Mutations in a nanobody against an archaeal aspartate carbamoyltransferase regulatory chain

The target was the regulatory chain of an archaeal aspartate carbamoyltransferase.

Target sequence: MGAEKIRIVKIHDGTVIDHIRAGKALEVLKILGITGEDGNIVTLAMNITSSKIGKKDIVKVEHRFLEVEEVARIALVAPEATINLIEDFKLIKKTRVELPETITDIFRCPNQRCVTNKEREPIHSKYEVVSHTPVKLKCLYCWTIVEEQDIISQFTS

Starting nanobody, numbered sequentially along the chain: QLQLQESGPGLVKPSETLSLTCTVSGGSKSISKYTWSWIRQPPGKGLEWIGHIYSFLLIAYNPSLENRVTISVDTSKNQFSLKLSSVTAADTAVYYCARTSEFPYSGLKIEYRGQGTLVTVSS

This is the structural model for those sequences.
Amino acid sequence: MGAEKIRIVKIHDGTVIDHIRAGKALEVLKILGITGEDGNIVTLAMNITSSKIGKKDIVKVEHRFLEVEEVARIALVAPEATINLIEDFKLIKKTRVELPETITDIFRCPNQRCVTNKEREPIHSKYEVVSHTPVKLKCLYCWTIVEEQDIISQFTS
Amino acid sequence: QLQLQESGPGLVKPSETLSLTCTVSGGSKSISKYTWSWIRQPPGKGLEWIGHIYSFLLIAYNPSLENRVTISVDTSKNQFSLKLSSVTAADTAVYYCARTSEFPYSGLKIEYRGQGTLVTVSS
């Protein structure tokens, strides 16, 4: 009748990515380049009940610590996720996305014809956040929607 | 030369919210590329990392303070801010804003630090 909740075993060292919207964990593994051939212990739990977001996925990777770019990509594709750094069974760092209402001078507009992309007119970009899940920004000059892949590429440059 | 200056009230009543702002001047015009941290030192104790923001959107917190900490950035003013809610006497400390390396699991590396501001939590 009722399903027993699966409790995820704590890890000694590594990364736990919690509160991934159900169905996104495989995309998270893809971002991390995890194929199962690397020798790291990876625990994947999908479609777990979550009081925060209804249903969630969880990814745990033992002895793997993420670069800032990887954290940024995960946070943008799974903006409700929390990324937990574990050392000696202790949570030492928790990272999440928090977006301001407007964003200035951070991202280049993907519209090549936008006034903010002209070499002769170095106008600072401005955006409004129009969606958090998925993250979407609207350029305030040309109204082009900036999507996650555009944001991620500028984090990794 | 890069300069960091903390500002905000030096006295906060218990159960209220501590609010500090760090103004960044004299360096890069954009604060979006770096890791900006809040750190504190309680009387007679070592430095405690409170949290940081990387770029405009990645916020990390000391898990012991997680539910009480808000860090935000205002790029148009070159400022980043700390709010620490529900304070008690244990939150009395000198508070510093800093530019740090990304906080690795092995330690905090401070590149630039403000002078610090004492915040006392008292009735």

All structures here were computed models, and all outcomes were predicted from them rather than measured.

The first candidate made S32->Y in CDR1 of the starting binder, which served as the initial reference. S32 only grazed target D105. The variant was judged likely to bind about as well as the reference. The tyrosine lay against target T104 and D105, and binder P104 reached target K93, but binder F56 left target P100 and binder Y61 lost a hydrogen bond to target E98. These changes may have cancelled out, and the serine was kept.

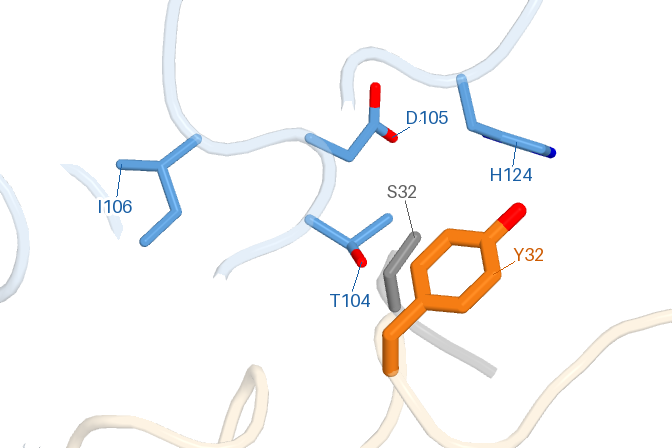
S32->Y beside target T104, D105 and H124, with the old side chain gray, the new one orange and target residues blue. Dashes in these pictures mark polar contacts in a single prediction; only those that persist from model to model count as bonds in the text.

L57->K changed a CDR2 leucine that rested on target L76 and L99 and shared a backbone hydrogen bond with target E98. The predicted binding outlook was negative. The variant could not be placed reliably on the target, so its contacts were unknown, but a charged amine would plausibly be a poor partner for two leucines.

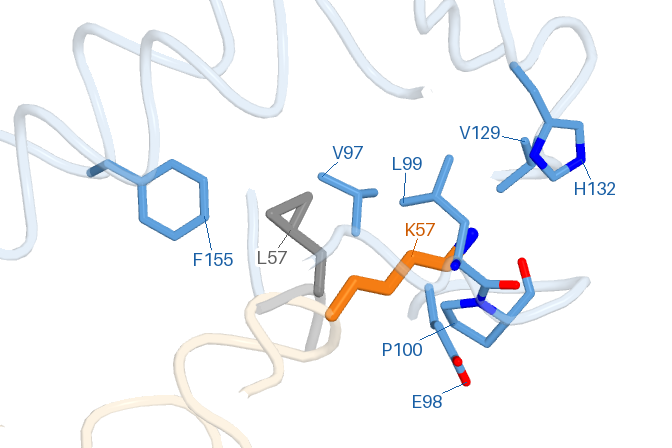
L57->K laid onto the reference pose, near target V97, E98, L99 and P100.

In CDR3, Y105->F removed the hydroxyl from a ring that touched target L85. All told, the variant was predicted to bind no differently, and it was not adopted. The phenylalanine met target F65 and E87 instead, while binder Y61 lost its hydrogen bond to target E98. The hydroxyl at 105 seemed dispensable.

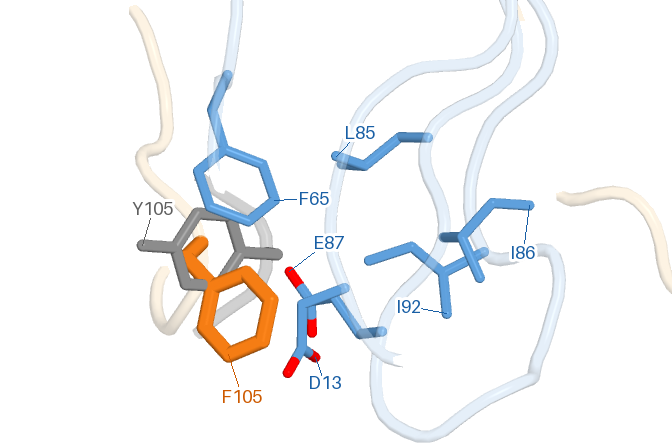
Y105->F with target F65, L85 and E87.

F103->D replaced a CDR3 phenylalanine whose backbone made a hydrogen bond to target K93. This mutation was expected to weaken binding. No dependable pose emerged, and a backbone contact alone did not explain why the side chain mattered. Losing the ring may have unsettled the loop, or the acid may have been unwelcome near target E67.

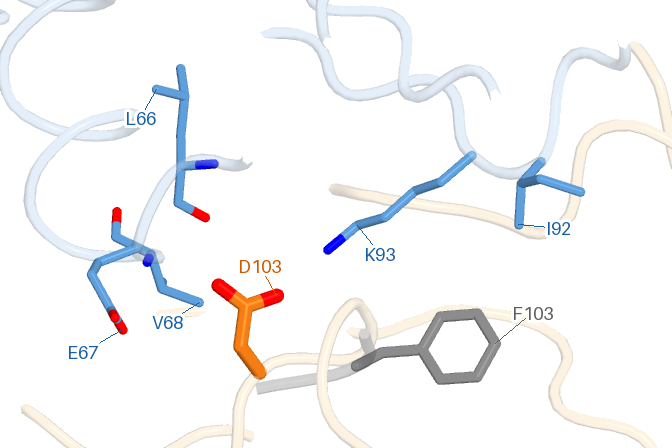
F103->D with target E67, V68 and K93.

L57->H put an imidazole in place of the binder leucine that touched target L76 and L99. It was a predicted loss for binding. The model settled on no clear arrangement, but histidine, like lysine, is more polar than leucine and probably suited this hydrophobic patch less well.

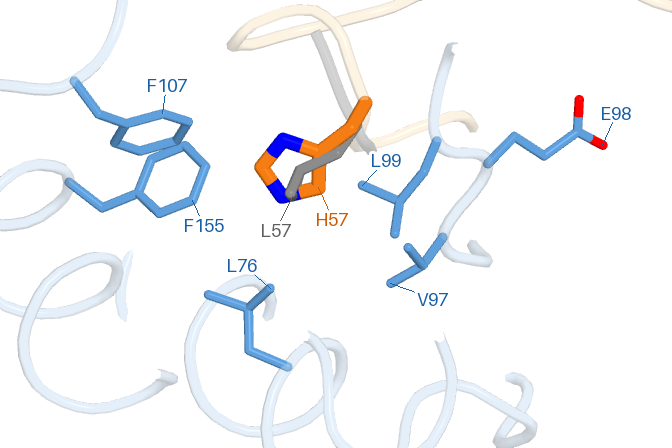
L57->H laid onto the reference pose, near target L76, E98 and L99.

A60->K lengthened a CDR2 side chain that sat against target K93 and T95. The variant was expected to bind less avidly than the reference. Its placement was uncertain. A long lysine may have crowded a space suited to a methyl group, and its charge could also have repelled target K93.

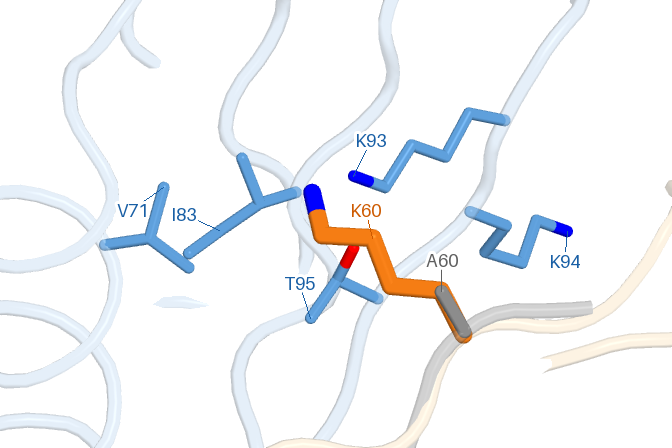
A60->K laid onto the reference pose, near target K93, K94 and T95.

Y54->L exchanged the CDR2 ring that leaned on target V68 for a branched aliphatic group. The computed outlook for binding was unfavorable, and the starting design remained the reference. No trustworthy pose was found. Since leucine is itself nonpolar, the tyrosine's reach or flat shape may have mattered more than hydrophobicity alone.

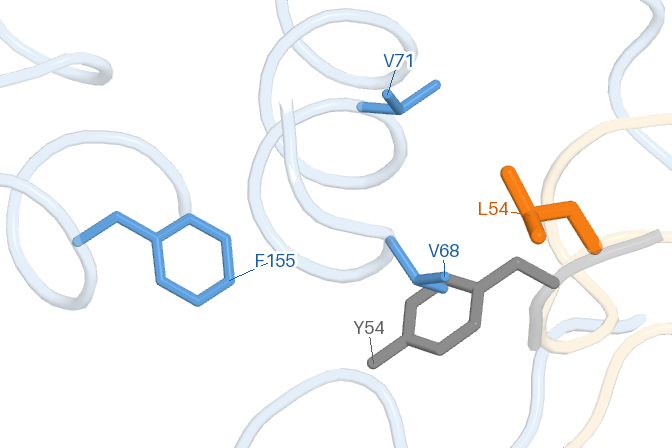
Y54->L with target V68, V71 and F155.

F56->G removed a CDR2 side chain that contacted target P100, I103 and I106. On balance, the variant was predicted to bind more strongly, and it became the reference. Glycine only brushed target E98 and P100, binder L57 parted from target L76, and binder Y61 lost its hydrogen bond to target E98. The contacts therefore did not explain the gain. Glycine can adopt backbone angles that strain other residues, so it may have let the CDR2 turn relax.

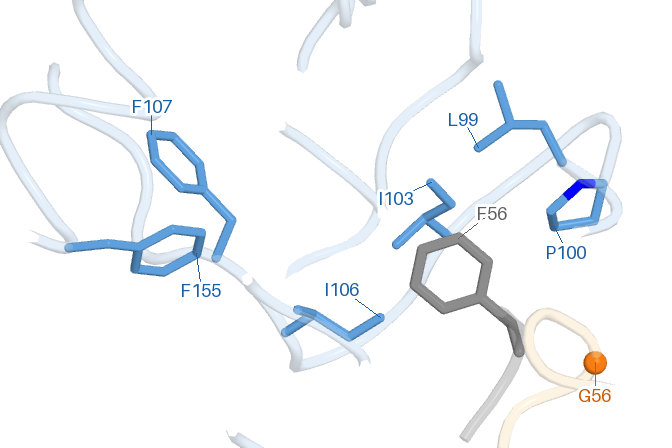
F56->G with target P100, I103 and I106.

With G56 in place, I59->T altered a CDR2 residue that lay against target E98 and formed a backbone hydrogen bond with target R96. The mutation was predicted to weaken binding greatly. It gave no reliable pose. Threonine keeps isoleucine's beta branch but is smaller and more polar, which suggested that nonpolar bulk helped here, perhaps by sheltering the backbone pairing from water.

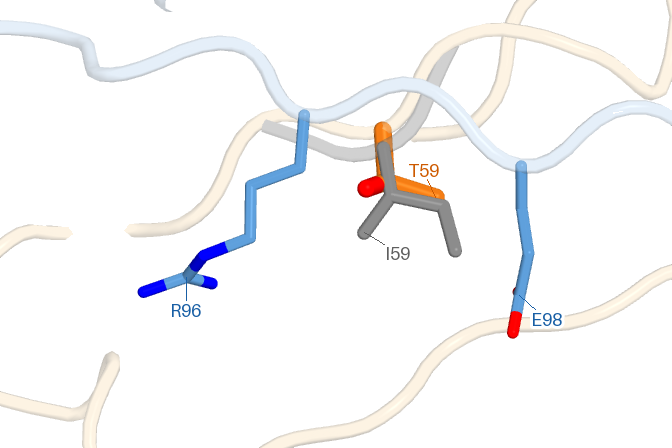
I59->T with target R96 and E98.

L58->F enlarged the CDR2 leucine nestled between V71 and A72 on a target helix and T95 on a target strand. This was a large loss for predicted binding. The new contacts could not be assigned, but a rigid ring was probably too bulky for the gap between helix and strand.

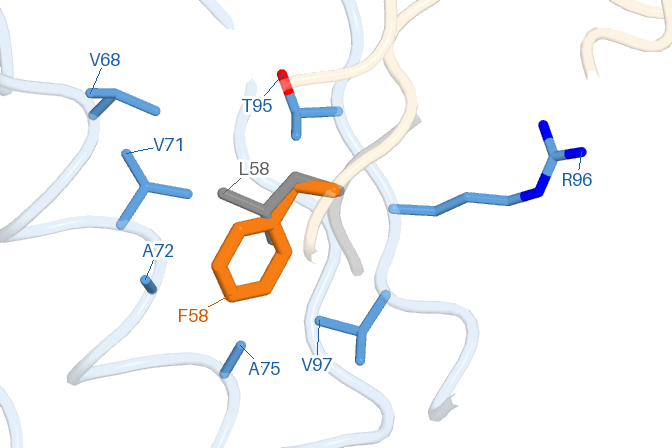
L58->F laid onto the reference pose, among target V71, A72, A75 and T95.

L58->D swapped the same leucine, with its contacts to target V71, A72 and T95, for a short acid. The variant was expected to bind far less avidly than the reference. Again there was no convincing pose. Burying a carboxylate among mostly nonpolar groups is costly, and the two mutations together implied that both shape and hydrophobicity counted at 58.

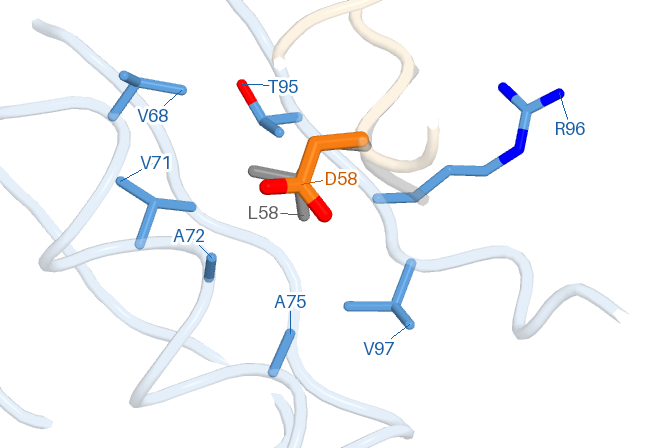
L58->D laid onto the reference pose, among target V71, A72, A75 and T95.

Y61->W changed a CDR2 tyrosine that paired with the backbone of target K94 and both rested on and hydrogen-bonded to target R96. The predicted binding outlook was positive, and W61 joined G56 in the reference. Tryptophan kept the backbone bond, gave up the hydrogen bond to R96, and spread across target K94, T95 and R96. Binder I59 also gained contact with target R96, as did binder P63 with target K94. The broader ring probably covered the aliphatic stems of the lysine and arginine more fully.

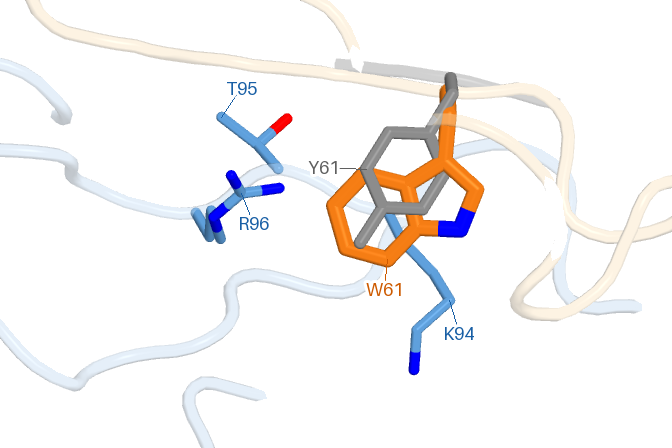
Y61->W with target K94, T95 and R96.

A60->N introduced an amide where the binder's alanine met target K93 and T95. Overall, the variant was computed to bind much more weakly. Its position on the target was unresolved. Because neutral asparagine and charged lysine both fared poorly, lack of room was a simpler explanation than repulsion.

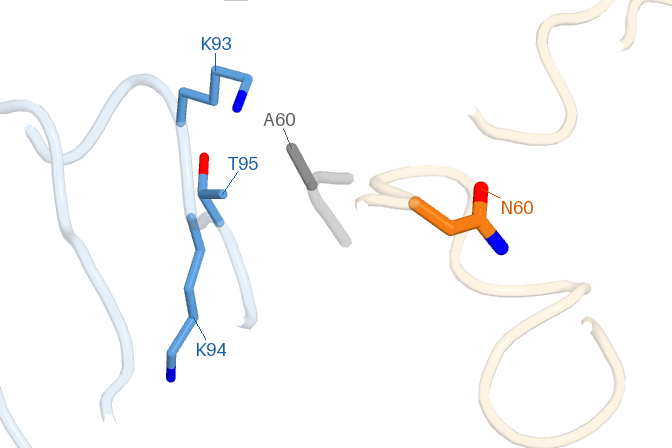
A60->N with target K93, K94 and T95.

E102->S shortened a CDR3 glutamate that touched target V68. Its salt bridge to target K93 in the starting design was already absent from the reference. The mutation was predicted to strengthen binding and was carried forward. Serine still touched V68, so the contacts offered no clear reason, though a small neutral group may have been easier than a charge to hold beside a valine.

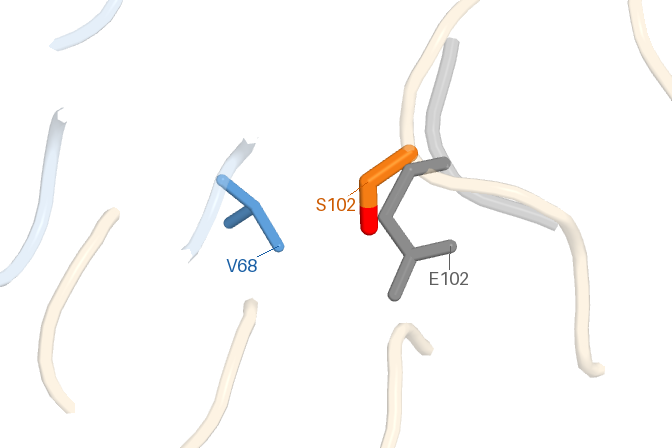
E102->S with target V68.

F103->Y added a hydroxyl to a binder ring that by then had no consistent contact with the target. It was predicted to be binding-neutral and was not kept. The tyrosine reached target F65, apparently to little benefit. Set beside the aspartate result, this suggested that either aromatic ring could support the loop.

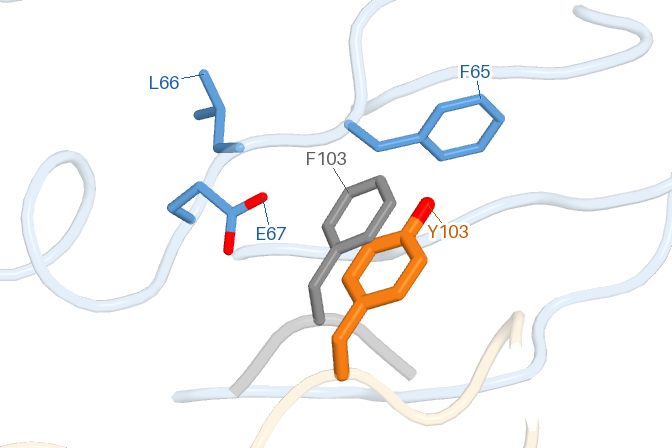
F103->Y with target F65, L66 and E67.

L57->R replaced a binder leucine that now lay against target A72 and L99, its backbone still bonded to target E98. The variant was expected to bind far less avidly than the reference. No credible pose was obtained. As with lysine and histidine, a polar side chain probably matched the nonpolar surface badly.

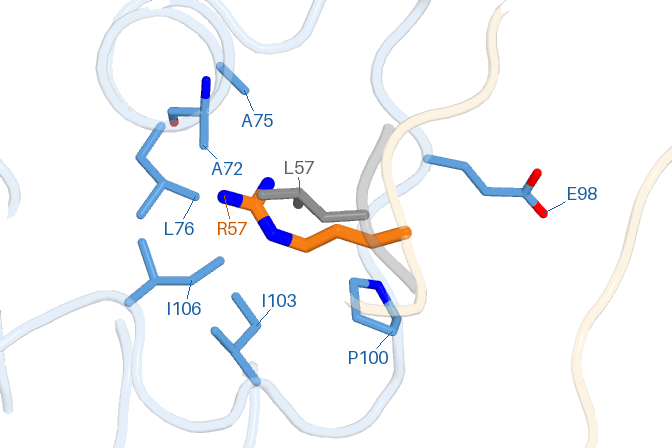
L57->R laid onto the reference pose, near target A72, L76 and E98.

The best design overall carried F56->G + Y61->W + E102->S. It was predicted to bind far better than the start, and its interface was modelled with moderate confidence.

Final sequence: QLQLQESGPGLVKPSETLSLTCTVSGGSKSISKYTWSWIRQPPGKGLEWIGHIYSGLLIAWNPSLENRVTISVDTSKNQFSLKLSSVTAADTAVYYCARTSSFPYSGLKIEYRGQGTLVTVSS

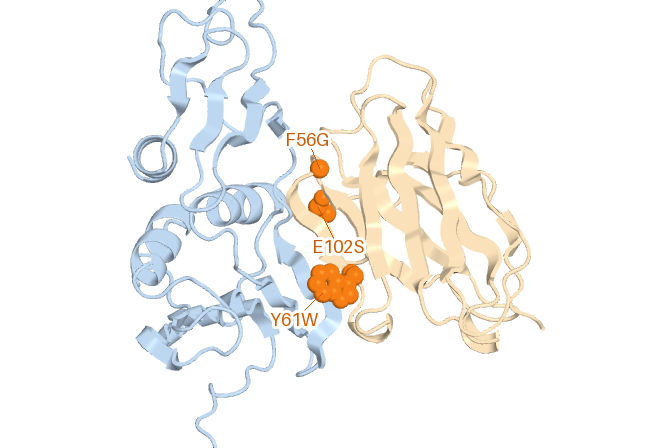
The whole final complex, with the target pale blue, the binder pale orange and the side chains that differ from the start as orange spheres.

The predictions favored a binder whose CDR2 ran along target K94 to E98, held by backbone hydrogen bonds from binder positions 57, 59 and 61. The preferred side chains were leucine at 57 and 58, isoleucine at 59, a small alanine at 60 and a broad tryptophan at 61. Around this core, the models preferred tyrosine at 54 and a small neutral residue at 102, both against target V68, along with glycine at 56 and an aromatic ring at 103. Binder framework residues W49 and P63 also touched the target around K93 but were never varied, while the mutations at 32 and 105 made little difference. The predictions argued against polar or charged side chains at binder positions 57 to 59, a bulky ring at 58, larger residues at 60, leucine at 54 and an acid at 103.